The target, a DUF4123 domain-containing protein from Pedobacter: MIELDYFFPTPGGADRVIQLIQFELQEPWRLVEGDKLLGNIAKLRGEWRQVLGESLPAALVSGAGTFIDRQHYHALPAEIMARWPKLIEQVVMRSDSEFMVVCSAQVSFRTFEQIFSKYVVSLLQDEWPVTFRVYNHNFSEDFIFRAKGKKRKDYYGASLRW

The starting nanobody binder: QVQLQESGGGLVQAGGSLRLSCAASGSSISNKILGWYRQAPGKEREFVAAINRGGLTRYADSVKGRFTISRDNAKNTVYLQMNSLKPEDTAVYYCAVKRPLAPGFQYWGQGTQVTVSS

The predicted pose of the binder on its target:
């Protein structure tokens, strides 16, 4: 389950605080304000669309969708796999801050540890620390690596609430 | 300080199934990495399957699709379901427990014999 707080700007008023909730990966996101479910949104054919509930403002649907897309943690498994396609067999997201990585049998695990620990930091864009639990092919070796990415630009123009 | 006892081995015809159990005592397995290894006569002990605390599984290529490792943390037990058994699967099967971040598996059972007749 992934839960985000989205601050939706309103003209001349205070931001609305919308909780964005995804219970299972690839399922629609629930938009909740206070205790009220406003509706569900999903990305269909590259566009964010409402798929349940009474019609929501287009700005809310697109703004929430853009905010979800800019949360880098959900893209991180694919980026790690793309960076080391011959060295990594699997990356599993456990949460927004915890990932499991399974190294291929084609590389020395000690060599992989040195490479991964040195370079994975360059892929981190979120402001919080991330924990990697890293395993060799048969789980006989493992290590934990905790890292925090570089400071990134604020894409939202409003106060960040994480 | 973990003690491991395998059970469920025996003689089975090719194409048959067996389920191995490994009961752990002395410590909880809930945060441990669990594995199965096997050793045939005159051969080195070889990896069969492993499961981490999060439930992610790995298998040797020779058993993938036929064998399933599982854990029951409440019963402090690890299992190996072996289907479509072949004579080449004949070996003593050992369960093993690894502490996270320690090199290799630290605790081993006494083994259970599996014999697959043609």
């Amino acid at each position: 389950m992934i839960e985000l707080d989205y601050f939706f700007p309103t003209p001349g008023g205070a931001d609305r605080v919308i909780q964005l909730i995804q219970f299972e990966l690839q399922e629609p996101w629930r938009l909740v304000e206070g205790d009220k479910l406003l509706g569900n949104i999903a990305k269909l054919r590259g566009e964010w669309r409402q798929v349940l509930g009474e019609s929501l403002p287009a700005a809310l649907v697109s703004g929430a969708g853009t905010f979800i897309d800019r949360q880098h943690y959900h893209a991180l498994p694919a980026e790690i796999m793309a960076r080391w396609p011959k060295l990594i067999e699997q990356v599993v997201m456990r949460s927004d801050s915890e990932f499991m990585v399974v190294c291929s049998a084609q590389v020395s695990f000690r060599t992989f540890e040195q490479i991964f620990s040195k370079y994975v930091v360059s892929l981190l864009q979120d402001e919080w620390p991330v924990t990697f639990r890293v395993y060799n092919h048969n789980f006989s070796e493992d290590f934990i690596f905790r890292a925090k990415g570089k400071k990134r630009k604020d894409y939202y123009g409003a106060s960040l609430r994480w | 300080q973990v003690q491991l006892q395998e059970s469920g081995g025996g003689l089975v015809q090719a194409g048959g199934s067996l389920r191995l159990s490994c009961a752990a005592s002395g410590s909880s397995i809930s945060n441990k990495i669990l594995g199965w290894y096997r050793q045939a006569p005159g051969k080195e002990r070889e990896f069969v399957a492993a499961i981490n605390r999060g439930g992610l599984t790995r298998y040797a290529d020779s058993v993938k699709g036929r064998f399933t490792i599982s854990r029951d943390n409440a019963k402090n037990t690890v299992y190996l379901q072996m289907n479509s058994l072949k004579p080449e699967d004949t070996a003593v099967y050992y369960c093993a427990v690894k502490r996270p971040l320690a090199p290799g598996f630290q605790y081993w059972g006494q083994g259970t014999q599996v014999t697959v007749s043609s």

The site comprised several target strands and the loop from His137 to Glu141. The binder's CDR1 and CDR2 gathered around target Tyr135 and Phe139, while CDR3 ran along target Ser140 to Ile144. Numbering is sequential along each chain and follows no antibody scheme.

All structures and outcomes here were computed, and none was measured at the bench. Each mutant was built from and compared with the best design so far, called the template.

### Mutant 1

N52T+L56V was strongly disfavored by the calculation. Binder Asn52 had rested against target Tyr135 and Phe139, and binder Leu56 against target Val92 and Phe139. The mutant could not be placed reliably. Beta-branched side chains may have fitted poorly around these rings, though neither swap was tested alone.

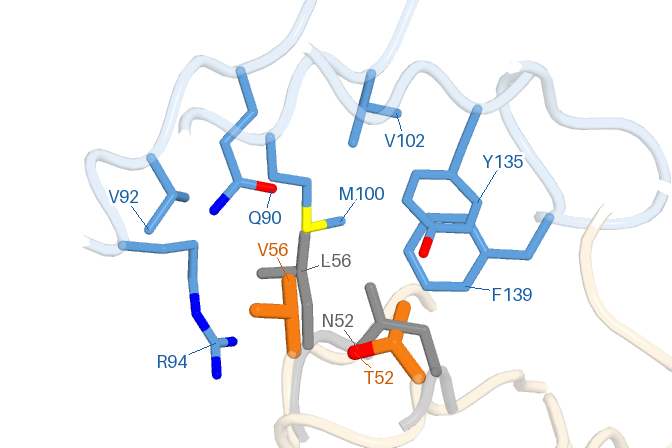
L56V+N52T near target Val92, Tyr135 and Phe139, with old side chains gray, new ones orange and target residues blue. These views use one predicted model apiece and draw its polar contacts as dashes; the text counts only contacts that most of the models share.

### Mutant 2

F105I was predicted to improve binding, and this mutant became the template. Isoleucine lay against target Ser140 as phenylalanine had, and the backbone of binder Gly104 gained a hydrogen bond to target Glu141. The smaller side chain may have let CDR3 settle differently.

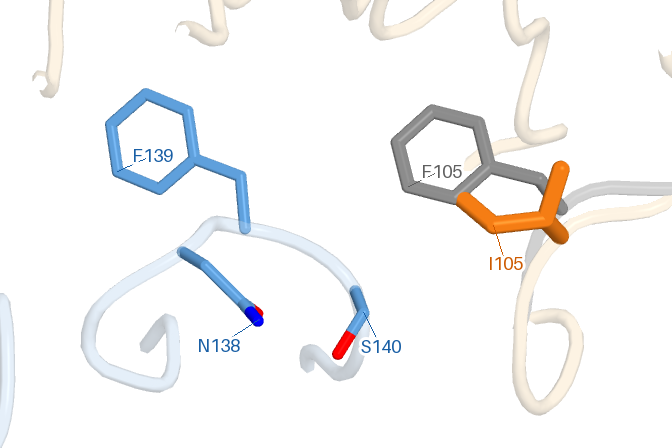
F105I beside target Asn138, Phe139 and Ser140.

### Mutant 3

The N52S mutant was predicted to bind more weakly. In the template, binder Asn52 hydrogen-bonded to target Tyr135 and touched both that ring and Phe139. Serine kept only the Phe139 contact, probably because it was too short to span both.

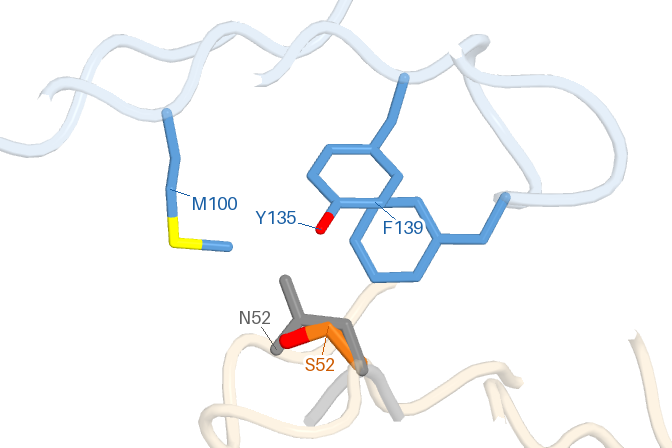
N52S with target Met100, Tyr135 and Phe139.

### Mutant 4

I33V+P100L+P103S was predicted to be very damaging. Binder Ile33 had contacted target Tyr135 and Phe139, whereas the prolines only grazed target Ser140 to Asp142. No dependable binding mode emerged. Reduced packing or a looser CDR3 could have been responsible.

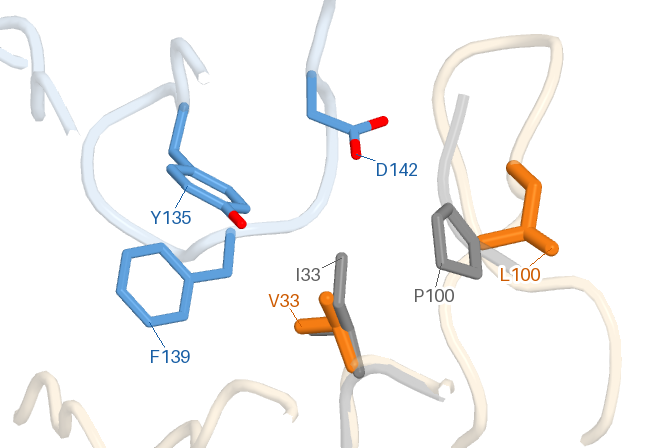
I33V+P100L laid onto the template's pose, near target Tyr135, Phe139 and Asp142.

### Mutant 5

The calculation heavily disfavored A50V+P100K+G104K and found no convincing complex. Binder Ala50 had sat against target Phe139, and the backbone of binder Gly104 had hydrogen-bonded to target Ser140 and Glu141. Larger residues may have crowded these close approaches, although the lost proline could also have mattered.

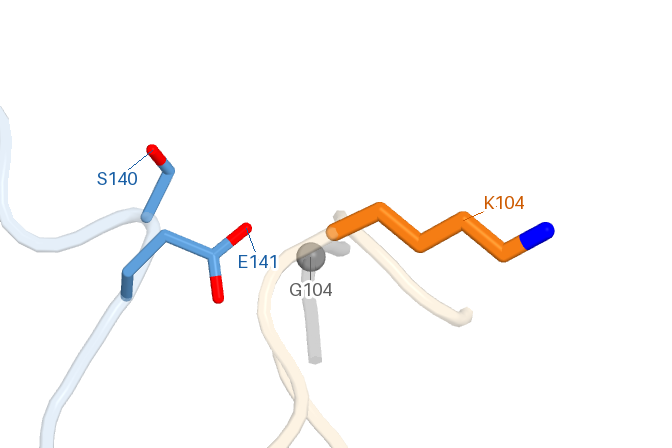
G104K laid onto the template's pose, beside target Ser140 and Glu141.

### Mutant 6

K98R was predicted to impair binding severely. Binder Lys98 had lain along target Ser140 and Glu141 and formed a salt bridge with Asp142. Arginine preserved the charge, yet the mutant's placement was uncertain, leaving no new contacts to explain the loss.

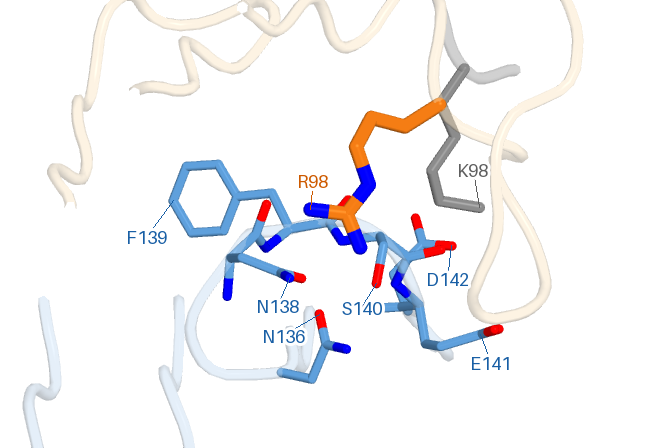
K98R superimposed on the template's pose, with target Ser140, Glu141 and Asp142.

### Mutant 7

With L56G, the nanobody was predicted to bind far more weakly. Glycine removed the side chain that had covered target Val92 and Phe139, and no reliable complex remained. This suggested a need for hydrophobic bulk here, though added backbone flexibility may have contributed.

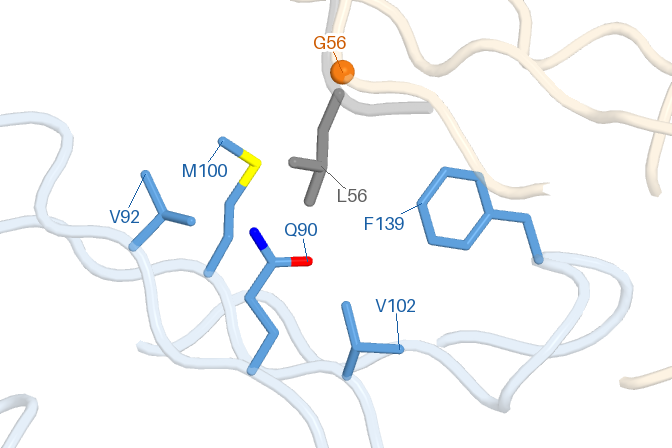
L56G laid onto the template's pose, near target Val92 and Phe139.

### Mutant 8

K98H+I105N was strongly disfavored, and its orientation on the target was unresolved. Histidine, shorter than lysine and mostly neutral, was unlikely to maintain the salt bridge to target Asp142. Asparagine also put a polar group where binder Ile105 had met target Ser140.

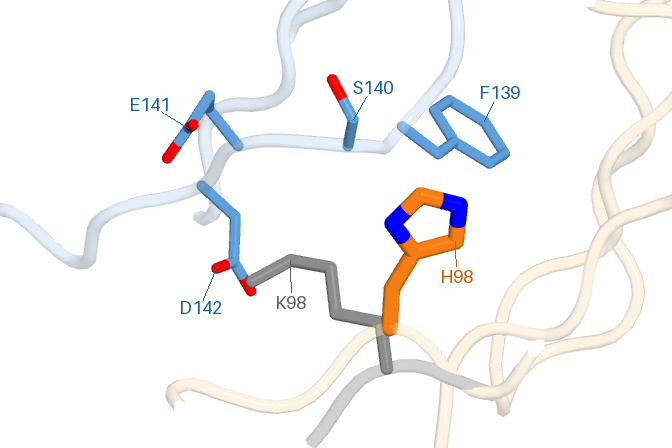
K98H superimposed on the template's pose, alongside target Phe139 to Asp142.

### Mutant 9

G54Y+K98R+I105F was predicted to be advantageous, and all three swaps entered the template. Where glycine had only brushed target Arg94, binder Tyr54 lay against target Arg94, Met100 and Arg133. Binder Arg98 kept the salt bridge to target Asp142 and added hydrogen bonds to the target backbone at Phe139 and Ser140. The restored binder Phe105 still met target Ser140, while binder Gly104 lost its bond to target Glu141.

Since K98R alone had been very damaging in the calculation, its effect apparently depended on the accompanying swaps.

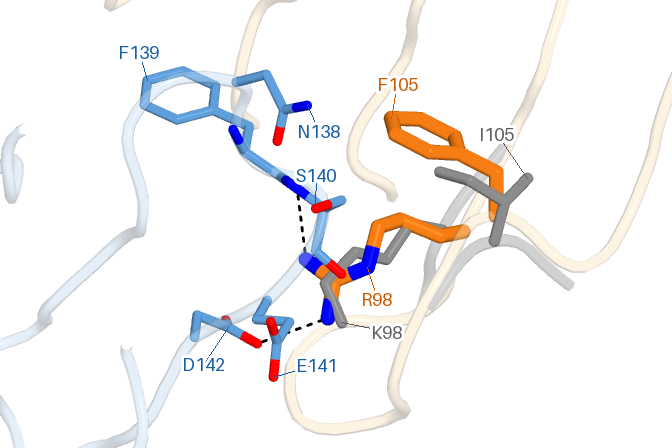
K98R+I105F with target Phe139, Ser140, Glu141 and Asp142.

### Mutant 10

N52T+L56I+F105Y was predicted to weaken binding greatly. Binder Thr52 stayed against both target rings but lacked asparagine's hydrogen bond to Tyr135, and binder Ile56 and Ile33 were out of contact with target Phe139. Binder Arg53 also came near the like-charged target Arg133. A new hydrogen bond from binder Tyr105 to the backbone of target Asn138 evidently did not compensate.

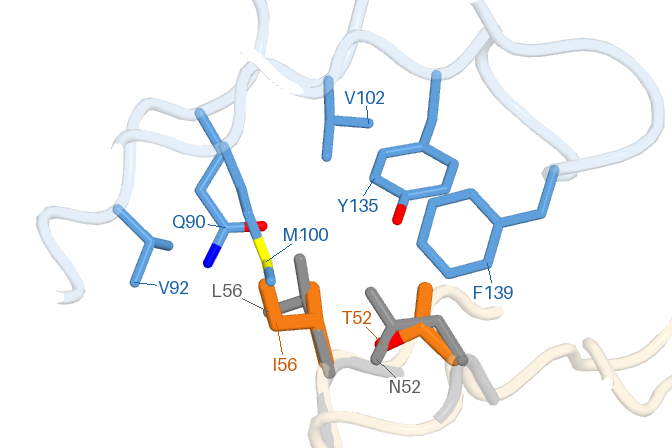
L56I+N52T near target Val92, Met100, Tyr135 and Phe139.

### Mutant 11

R98Y+L101I was sharply disfavored by the calculation, which gave no trustworthy arrangement. Tyrosine could not reproduce arginine's salt bridge to target Asp142. Binder Leu101 had contacted target Asp142, Phe143 and Ile144, with a backbone hydrogen bond to the aspartate, and isoleucine's branching may have disturbed that fit.

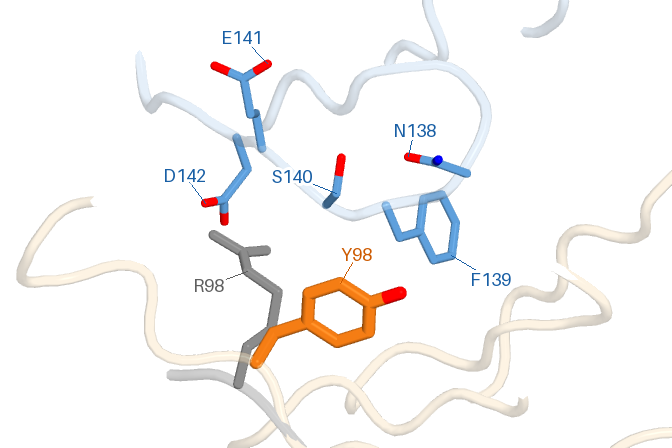
R98Y laid onto the template's pose, near target Ser140, Glu141 and Asp142.

### Mutant 12

Y54L was predicted to be highly damaging. Leucine still reached target Arg94 and Met100 but lost Arg133, which now lay near the positive binder Arg53. Binder Leu56 also lost contact with target Met100. A broad aromatic ring seemed better suited than an aliphatic branch to this arginine-flanked patch.

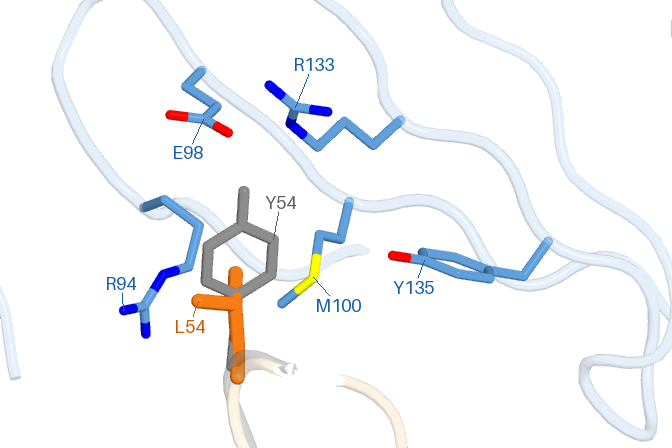
Y54L with target Arg94, Met100 and Arg133.

### Mutant 13

Much weaker binding was predicted for R58L+P100R, with no well-defined complex. Binder Arg58 had formed a salt bridge with target Glu89, hydrogen-bonded to the target backbone at His137 and touched target Val102 and Phe139. Leucine could supply neither polar interaction, a plausible cause, although the proline swap was not separated from it.

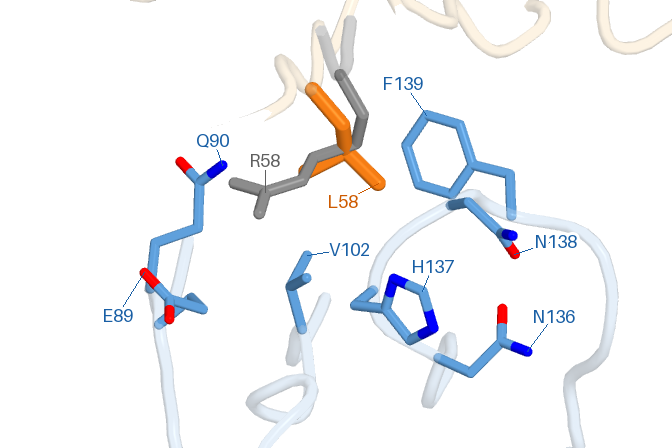
R58L near target Glu89, Val102, His137 and Phe139.

### Mutant 14

The R53E+P103H mutant was predicted to bind more tightly and became the template. Binder Arg53 had lacked a steady partner, whereas glutamate hydrogen-bonded to target Tyr135, despite lying near the negative target Asp142. Binder His103 touched and hydrogen-bonded to target Glu141, where proline had only skimmed target Ser140. Target Phe139 gained contact with binder Phe105 and lost it with binder Ile33. Either new hydrogen bond could have contributed to the gain.

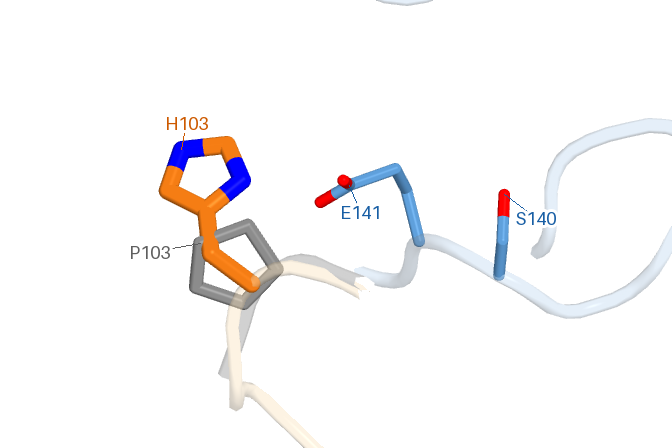
P103H beside target Ser140 and Glu141.

### Mutant 15

I51T was predicted to be tolerated, with little change, so the template kept isoleucine. Both side chains made only glancing contact with target Phe139, consistent with a peripheral role. Binder Ile33 regained its contact with that ring, without evident benefit.

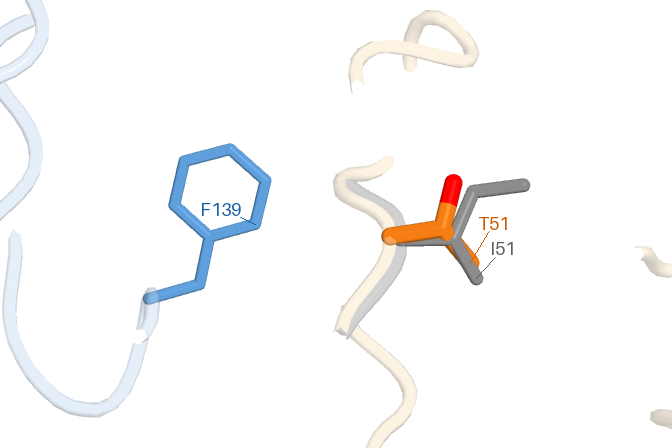
I51T near target Phe139.

### Mutant 16

I33S+R98W was predicted to impair binding substantially. Binder Trp98 leaned on target Phe139 and Ser140 but lacked arginine's hydrogen bonds to their backbone and its salt bridge to target Asp142. Binder Tyr54 also lost its packing and hydrogen bond with target Arg133. Binder position 33 was marginal before and after, so the tryptophan was the likelier cause.

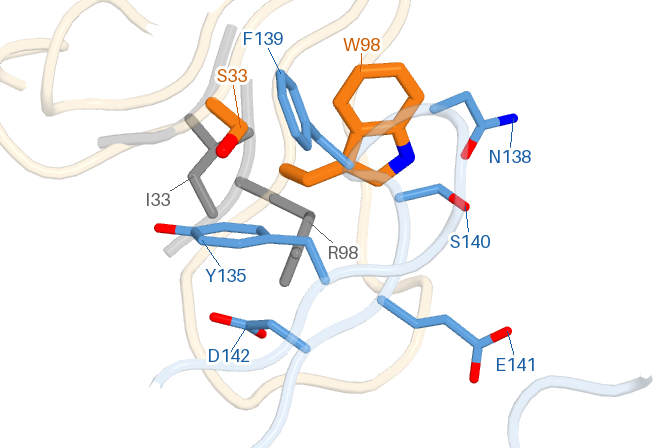
R98W+I33S with target Tyr135, Phe139, Ser140 and Asp142.

### Mutant 17

R98K left predicted binding essentially unchanged, and the template retained arginine. Lysine gave up the hydrogen bonds to the target backbone but kept the salt bridge to target Asp142, while binder Ile33 settled against target Tyr135 and Phe139. In this background, the charge seemed to matter more than the extra bonds.

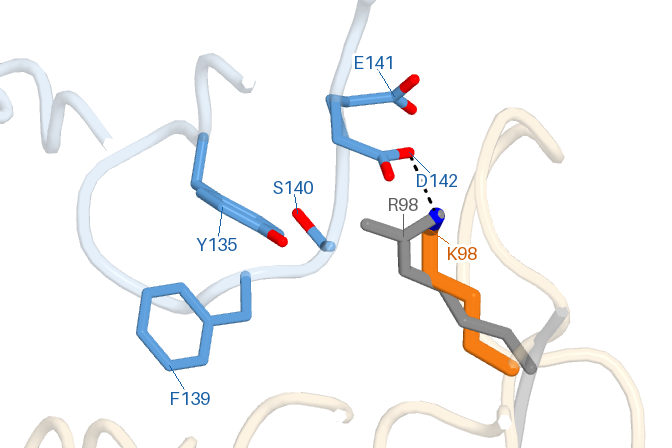
R98K near target Ser140, Glu141 and Asp142.

### Mutant 18

Y54G+L56E+T57S was disfavored by the calculation. Glycine gave up tyrosine's packing against target Arg94, Met100 and Arg133. Binder Glu56 left target Val92 and Phe139 for Met100, and both it and binder Glu53 formed salt bridges with target Arg94. Binder position 57 stayed peripheral. The new charge pairs apparently did not repay the lost packing.

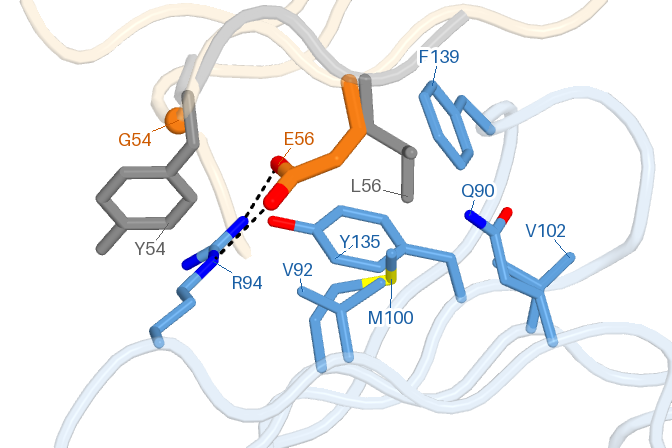
L56E+Y54G with target Val92, Arg94, Met100 and Phe139.

### The resulting design

The best design was mutant 14, predicted to bind far more tightly than the start and differing from it by R53E+G54Y+K98R+P103H: QVQLQESGGGLVQAGGSLRLSCAASGSSISNKILGWYRQAPGKEREFVAAINEYGLTRYADSVKGRFTISRDNAKNTVYLQMNSLKPEDTAVYYCAVRRPLAHGFQYWGQGTQVTVSS

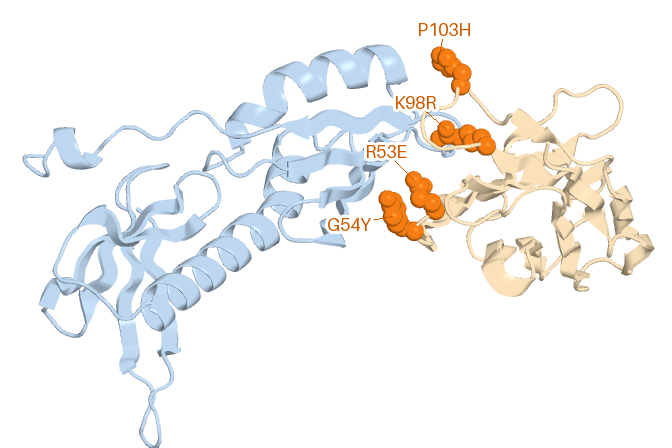
The whole final complex, with the target pale blue, the binder pale orange and side chains that differ from the start as orange spheres.

Against this target, the predictions favored a snug enclosure of its Phe139 and Tyr135. On the binder, that meant a small Ala50, the amide of Asn52, a hydrophobic Leu56 and a long, positive Arg58 reaching target Glu89. An aromatic binder Tyr54 extended the interface over target Arg94, Met100 and Arg133.

Along target Ser140 to Ile144, the favored designs kept binder Leu101 and Gly104 with their backbone hydrogen bonds, a hydrophobic residue at 105, and a positive residue at 98 facing target Asp142. Whether arginine served as well as lysine depended on the background. Binder Glu53 and His103, each adding a hydrogen bond, were favored as a pair.

The predictions argued against shortening binder Asn52, stripping Leu56 or replacing the ring of Tyr54. They also disfavored every combination that removed the charge at binder position 58 or 98 or replaced binder Pro100, although those swaps were never isolated.